Student: How does a binder grip a site made largely of polar side chains and loop backbone, where water competes for every hydrogen bond? The target is a Nudix hydrolase domain-containing protein from Bacillota, and the binder is a nanobody, numbered sequentially rather than by an antibody scheme.

Target: MRIRKCSRAVIVNEFNKILLQKFEFKDVVGNKVLWVTPGGGVKENETPVEALKRELNEELGIVIDIHDKPIFEMDVLIEGKKGPFISREIYYQIAIQSDTILSIENMTKNEKDTFIELKWWSKEELQKIENFAPREILNYF

Starting nanobody: QLQLVESGGGLVQAGGSMRLSCAASRNIDINTMGWHRQAPGKQRELVAKIFGTIITYADSVKGRFTISRDNTKNTVYLQMNSLKVEDTAVYYCAAYPKGDSSPYWGQGTQVTVSS

Computed backbone of the complex, before any changes:
């Protein structure tokens, strides 16, 4: 079974809120709308840190250094159109201020087509909904 | 429940210095600590805050005030130099314990700067 590496950020601000992105995802059954952490696939010849820096610039328009070790990793089984694969998700915790200017202008075409909105979530707010991933982010507020 | 205890306020002449302290009653993880102030008839405003290694100052106090924090004691300090009459206010300590998006506030300490 093939493995795809992804690098993602748990982004926390000074008010203990986590930044999530709302996307509409298409799967074999239909469309699914989720709040997800920023990040994406690790390309050939990238480290997970290099990929995350690139993805944060693309998705949020920010330039940051990442110095810490991953806060957690998890494998997710994905039922892809070409058969099942494992997405190996590597998570880093990142602190930015709530007033940081964010931009979606550098998003890829696919991301722009599926992107809906950004939101800073409190733990209390996030506990009231089910359509977010991963559940593990509740431990990092 | 978390309690914040401010100390160090009082009366000072313009041009003088004063140091405020604020200690949290419990040894818990607190991500952000800071100081706000409220002058009579005005809204409460941020003075300074510490979030990890990131420090923020209001423009009106930059270069005159210094915030610092002792994480081992959950204590935040505000060193106020070159005080002006306009700095007269009740100063409130604020803290955001991990997991909470609403702050805890101290009862406030009066700082009065006389000309």
């Amino acid at each position: 079974m093939r493995i795809r590496k992804c690098s993602r950020a748990v982004i926390v601000n000074e008010f203990n809120k986590i930044l999530l992105q709302k996307f509409e995802f298409k799967d074999v059954v239909g469309n699914k709308v989720l709040w997800v952490t920023p990040g994406g696939g690790v390309k050939e010849n990238e480290t997970p840190v290099e990929a995350l820096k690139r993805e944060l610039n693309e998705e949020l328009g920010i330039v940051i250094d990442i110095h810490d070790k991953p806060i957690f990793e998890m494998d997710v089984l994905i039922e892809g159109k070409k058969g099942p694969f494992i997405s190996r998700e590597i998570y880093y915790q990142i602190a930015i201020q709530s007033d940081t200017i964010l931009s979606i202008e550098n998003m890829t075409k696919n991301e722009k087509d599926t992107f809906i909105e950004l939101k800073w979530w409190s733990k209390e707010e996030l506990q009231k909904i089910e359509n977010f991933a991963p559940r593990e982010i509740l431990n990092y507020f | 429940q978390l309690q914040l205890v401010e100390s160090g306020g009082g009366l000072v002449q313009a041009g003088g210095s004063m140091r405020l302290s604020c200690a949290a009653s419990r040894n818990i993880d607190i991500n952000t600590m800071g100081w706000h102030r409220q002058a009579p008839g005005k809204q409460r405003e941020l003075v300074a805050k510490i979030f990890g290694t990131i420090i923020t100052y209001a423009d009106s106090v930059k270069g005159r005030f210094t915030i610092s924090r002792d994480n081992t004691k959950n204590t935040v300090y505000l060193q106020m130099n070159s005080l002006k009459v306009e700095d007269t206010a009740v100063y409130y300590c604020a803290a955001y314990p991990k997991g909470d998006s609403s702050p805890y506030w101290g009862q406030g300490t009066q700082v009065t700067v006389s000309s």

Tutor: Generally, it needs well-aligned hydrogen bonds with nonpolar packing to shelter them. Here, all structures and binding effects come from calculation, not measurement.

Student: Binder N31 in CDR1 rests against target N16 and hydrogen-bonds to it, as does the backbone of binder P97 in CDR3. What does N31M+P97T do?

Tutor: That mutant is predicted to bind more weakly, so the starting design stays. It has no reliable pose from which to read contacts. Methionine cannot reproduce the amide's hydrogen bonding, and threonine may loosen the loop, but either substitution could be responsible.

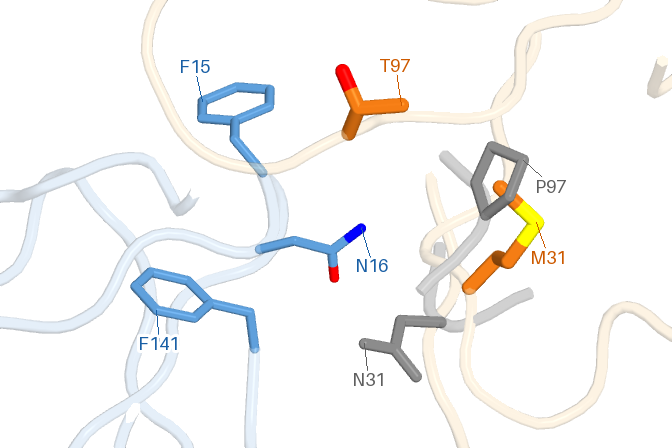
N31M+P97T is overlaid on the earlier pose, with old side chains gray, new ones orange, and target F15, N16 and F141 blue. These views use one predicted model apiece and draw its polar contacts as dashes; the discussion ignores those that don't recur across predictions.

Student: Binder G99 only grazes target N16, K123 and F141. What about G99P?

Tutor: It is disfavored by the calculation and set aside, with its placement uncertain. Proline restricts the backbone far more than glycine, which may not suit CDR3 in this particular sequence.

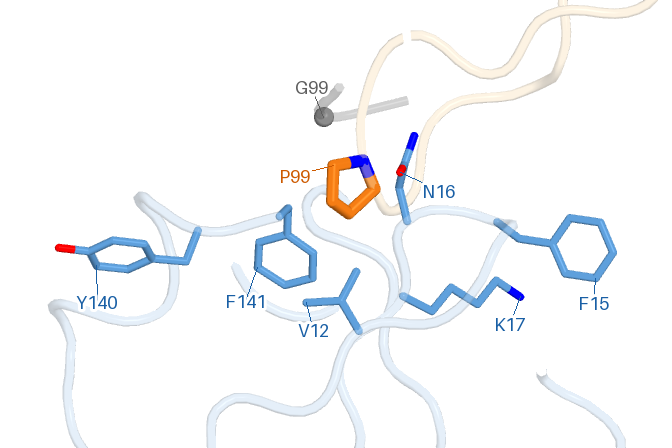
G99P is overlaid on the earlier pose beside target V12, F15, N16, K17, Y140 and F141.

Student: Binder Y96 lies against target F15, and its backbone hydrogen-bonds to target N16. How does Y96I fare?

Tutor: It is predicted to bind more tightly and becomes the best design so far. I96 still meets F15, although the backbone bond is not seen in this model. A smaller, branched hydrophobe may fit the ring more comfortably, but the contacts alone don't explain the gain.

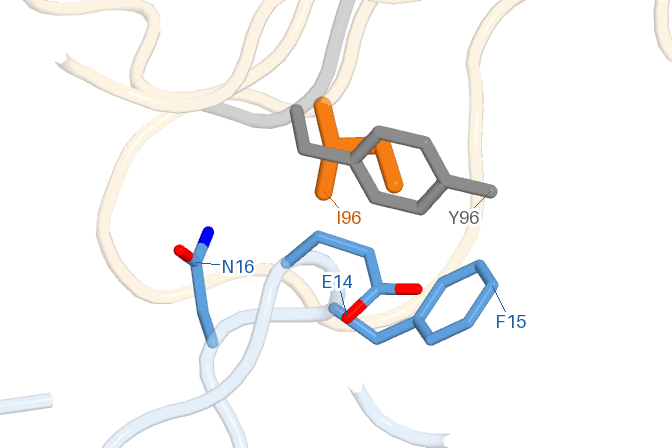
Y96I is shown with target E14, F15 and N16.

Student: Building on that, what happens with K98I? Binder K98 leans on target F141.

Tutor: The mutant is expected to be a much weaker binder, so K98 stays. No dependable pose emerges. Perhaps lysine's long, flexible chain can lie along the ring with its charge in water, whereas isoleucine is shorter and branches near the backbone.

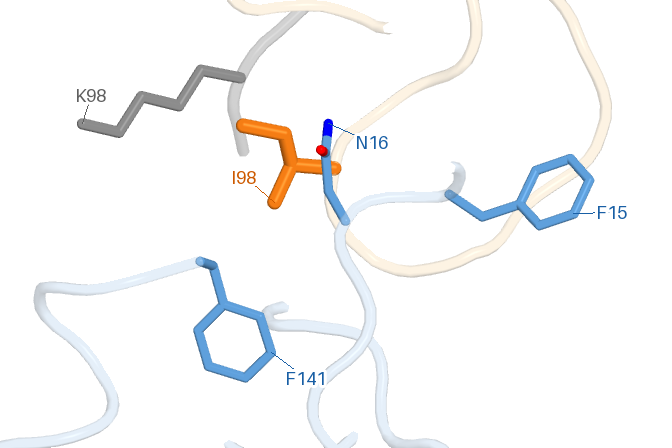
K98I is overlaid on the earlier pose near target F15, N16 and F141.

Student: Binder S101 hydrogen-bonds to the backbone of target F15 and sits against target K17. What does S101Q give?

Tutor: The calculation strongly disfavors it and cannot place it with confidence. Glutamine can form hydrogen bonds too, but it is probably too long for a position this close to the target's backbone.

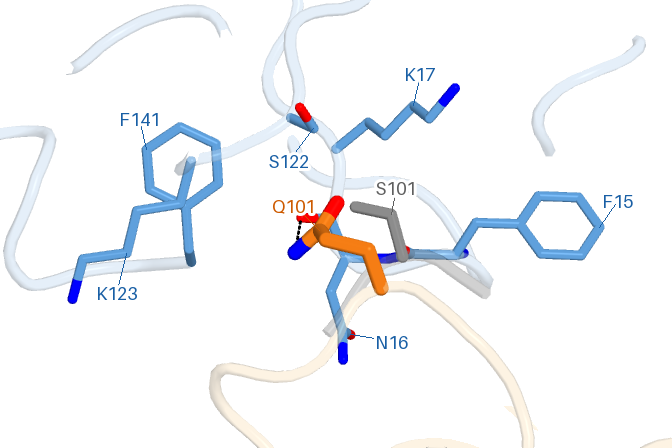
S101Q is shown with target F15, N16, K17, S122, K123 and F141.

Student: And S101P, replacing that same serine beside target F15 and K17?

Tutor: It is predicted to bind far more weakly, again without a trustworthy pose. Proline removes the hydroxyl and constrains the backbone. Together, these mutants suggest that the position needs something both small and polar, and S101 is retained.

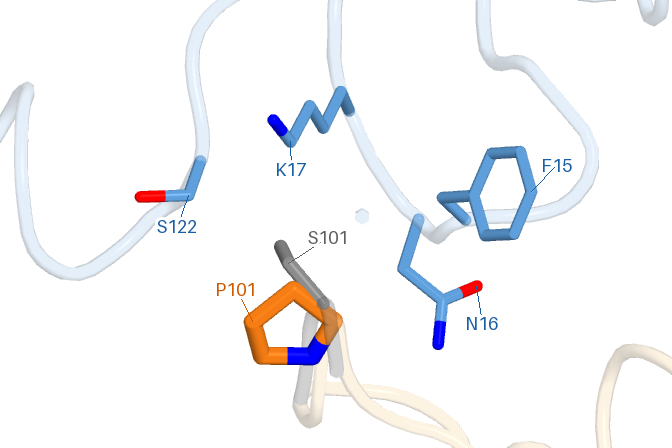
S101P is shown with target F15, N16, K17 and S122.

Student: Binder I28 in CDR1 has no lasting target contact, and G99 just brushes target N16, K123 and F141. What about I28F+G99P?

Tutor: This pair is favored by the calculation and joins Y96I in the best design so far. P99 now rests on target K123, while F28 makes no consistent contact. Proline may hold CDR3 in a useful shape here. Yet G99P alone is disfavored in the starting design, so the difference could involve F28, I96 or both, and neither new substitution earns sole credit.

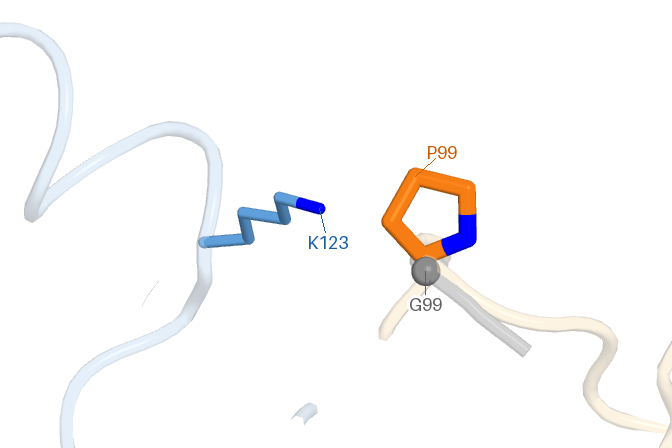
The G99P substitution is shown with target K123.

Student: In CDR2, binder K49 lies against target E14 and forms a salt bridge with it, while binder G52 and T53 have no stable contacts. How does K49H+G52L+T53G compare?

Tutor: It is expected to be a stronger binder, and all three are carried forward. H49 gives up the salt bridge but still touches E14 and hydrogen-bonds to target Q97. L52 and the unchanged binder I54 both gain contact with target A95, while G53 has no steady partner. Covering A95 and bonding to Q97 may outweigh the lost charge pair, though the contributions cannot be separated.

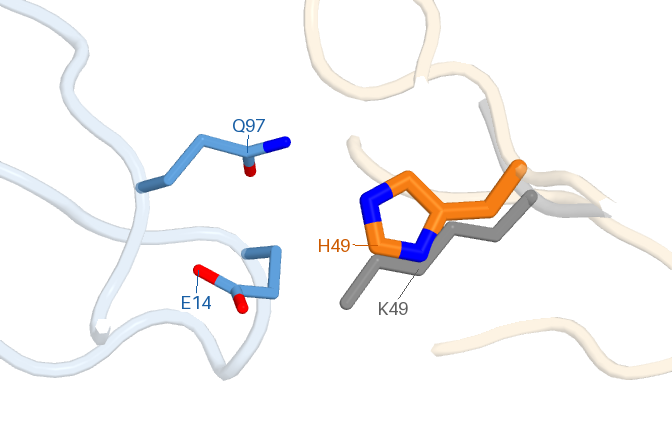
The K49H substitution is shown with target E14 and Q97.

Student: Binder F51 covers target V12, N13, E14 and A95. What is the effect of F51K?

Tutor: Much weaker binding is predicted, so F51 stays. The mutant has no well-defined pose. Lysine could in principle pair with E14, but it probably cannot replace the broad nonpolar face of the ring, and burying its charge would be costly.

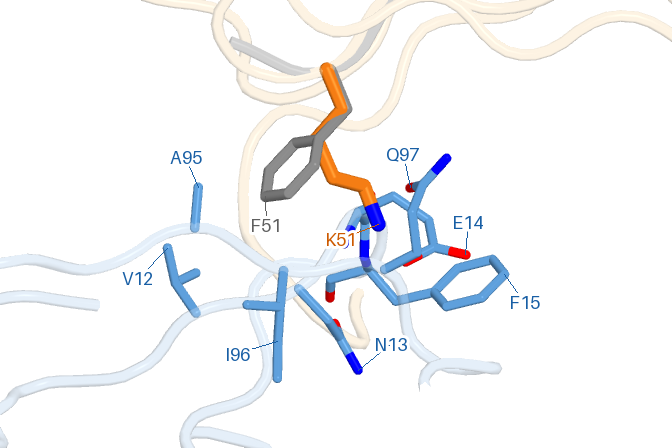
F51K is overlaid on the earlier pose among target V12, N13, E14, F15, A95, I96 and Q97.

Student: Binder D100 hydrogen-bonds to target N16 through its backbone. What does D100H do?

Tutor: It is predicted to bind about equally well, and the best design so far keeps D100. H100 makes the same backbone bond, which plausibly explains the tolerance. Binder L52 loses its contact with target A95 at no evident net cost.

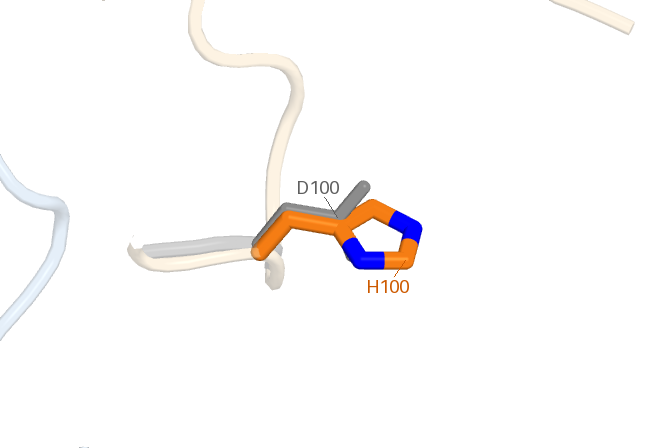
D100H is shown in close-up, with no target residue near enough to draw.

Student: Binder H49 touches target E14 and hydrogen-bonds to target Q97. How about H49Y?

Tutor: The calculation has no clear preference, so H49 remains. Y49 preserves both contacts and adds a hydrogen bond to E14. That bond may merely repay the cost of stripping water from the partners.

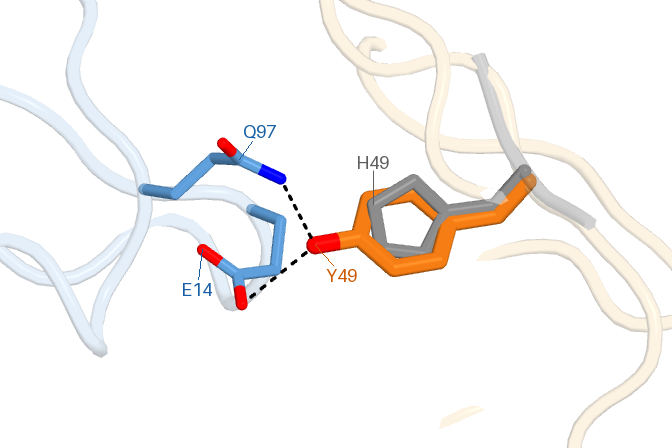
H49Y is shown with target E14 and Q97.

Student: Back in CDR3, the P97 backbone bonds to target N16, and binder K98 lies along target F141. What happens with P97A+K98E?

Tutor: That mutant is strongly disfavored by the calculation and is not kept. Its position on the target is unresolved. Alanine may relax the loop, while glutamate reverses the charge and offers F141 less hydrocarbon. Either or both could matter.

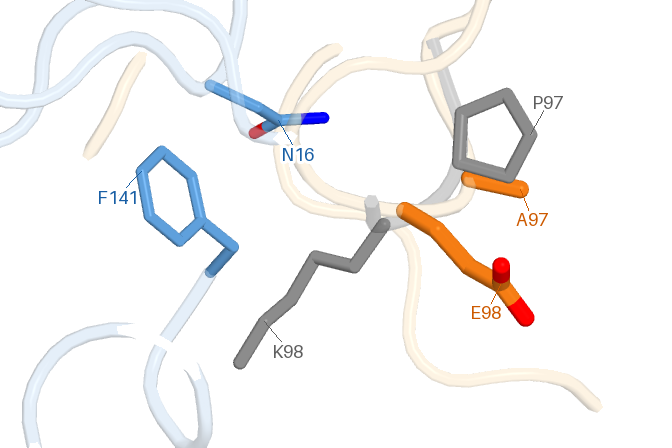
P97A+K98E is overlaid on the earlier pose near target N16 and F141.

Student: What about F51N, at the binder ring that spans target V12, N13, E14 and A95?

Tutor: A far weaker binder is expected, with no reliable pose, and F51 is kept. Asparagine is small and polar. As with lysine, the likely problem is losing a large hydrophobic surface over this patch.

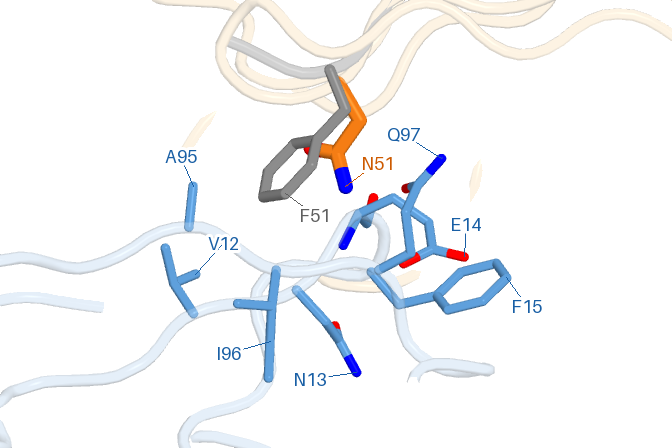
F51N is overlaid on the earlier pose among target V12, N13, E14, F15, A95, I96 and Q97.

Student: In the best design so far, P99 nestles against target K123 and F141. What does P99T do?

Tutor: It is predicted to bind much more weakly, so P99 stays. T99 has no persistent target contact. Binder I96 also loses its backbone bond to target N16, which is present in the best design so far, and binder S101 comes off target K17. These losses along the loop suggest that proline supports the shape of CDR3 in this sequence, despite being disfavored in the starting one.

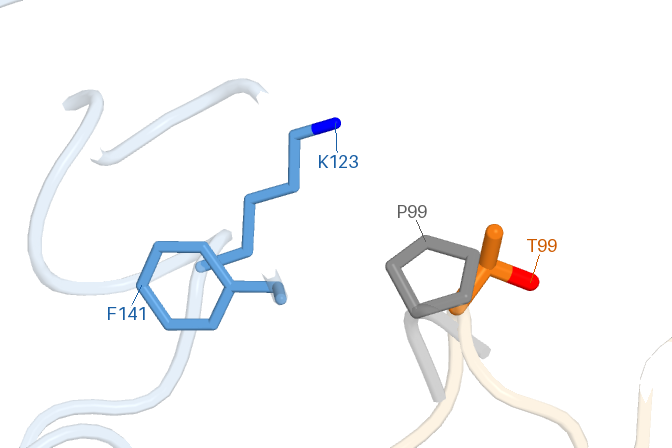
P99T is shown with target K123 and F141.

Student: Binder P97 and D100 both use their backbones to bond to target N16. How does P97Q+D100H fare?

Tutor: It is disfavored by the calculation and dropped. H100 keeps its bond, but Q97 hardly reaches N16. Binder I96 loses its own bond to N16, and binder L52 leaves target A95. Since D100H alone makes little difference, suspicion falls on P97Q, which may let the backbone drift out of alignment.

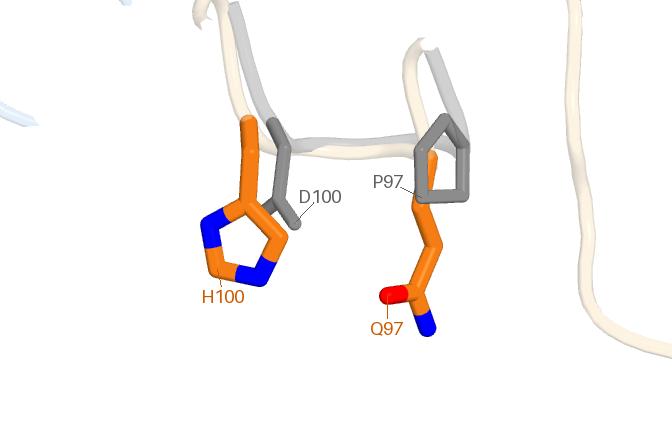
P97Q+D100H is shown in close-up, with no target residue near enough to draw.

Student: Binder K98 meets target F141, P99 meets target K123 and F141, and the D100 backbone bonds to target N16. What about K98E+P99Q+D100S?

Tutor: It is expected to be a much weaker binder and is not adopted. No convincing pose is found. The result fits the sensitivity already seen at binder positions 98 and 99, but it cannot be assigned to one substitution.

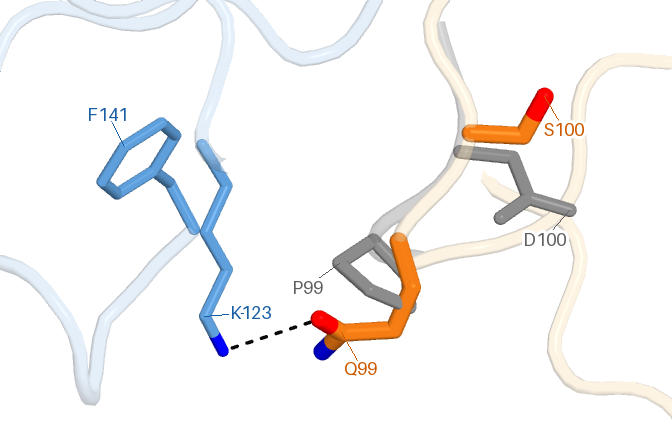
The P99Q+D100S substitutions are shown with target K123 and F141.

Student: Which design comes out best overall?

Tutor: The one carrying I28F+K49H+G52L+T53G+Y96I+G99P. It is predicted to bind far more tightly than the starting nanobody, and its interface is modelled with confidence.

Final design: QLQLVESGGGLVQAGGSMRLSCAASRNFDINTMGWHRQAPGKQRELVAHIFLGIITYADSVKGRFTISRDNTKNTVYLQMNSLKVEDTAVYYCAAIPKPDSSPYWGQGTQVTVSS

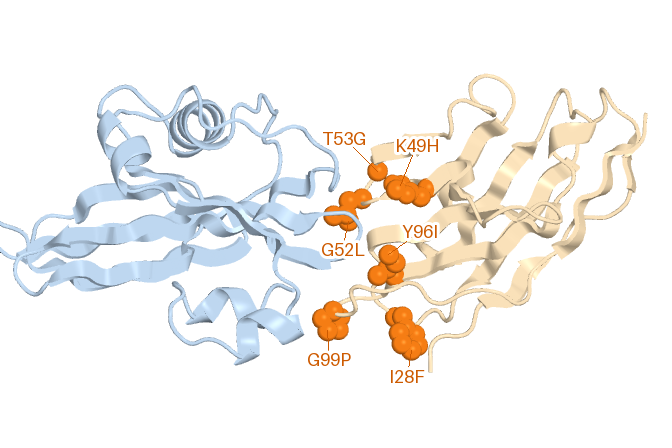
The whole final complex is shown with the target pale blue, the binder pale orange, and side chains that differ from the start as orange spheres.

Student: So what does this target want from a binder?

Tutor: The predictions favor hydrogen bonds to the target's E14 to N16 stretch, flanked by nonpolar packing. Target N16 is held by binder N31 and the backbones of I96, P97 and D100, while binder T32 and S101 bond to the target backbone at E14 and F15. In CDR3, the preference is for a compact hydrophobe at 96 against target F15, a long lysine at 98 along target F141, and a small hydroxyl at 101. Proline suits 99 in the final sequence, and probably 97, although that position is never changed alone.

In CDR2, the predictions favor an aromatic ring at 51, with hydrophobic L52 and I54 beside target A95 and T56 bonding to target Q97. Position 49 accepts histidine or tyrosine, both reaching target E14 and Q97, and position 100 accepts aspartate or histidine. The calculations argue against polar or charged replacements for F51, glutamine or proline at 101, isoleucine and probably glutamate at 98, and removing the prolines from the finished CDR3.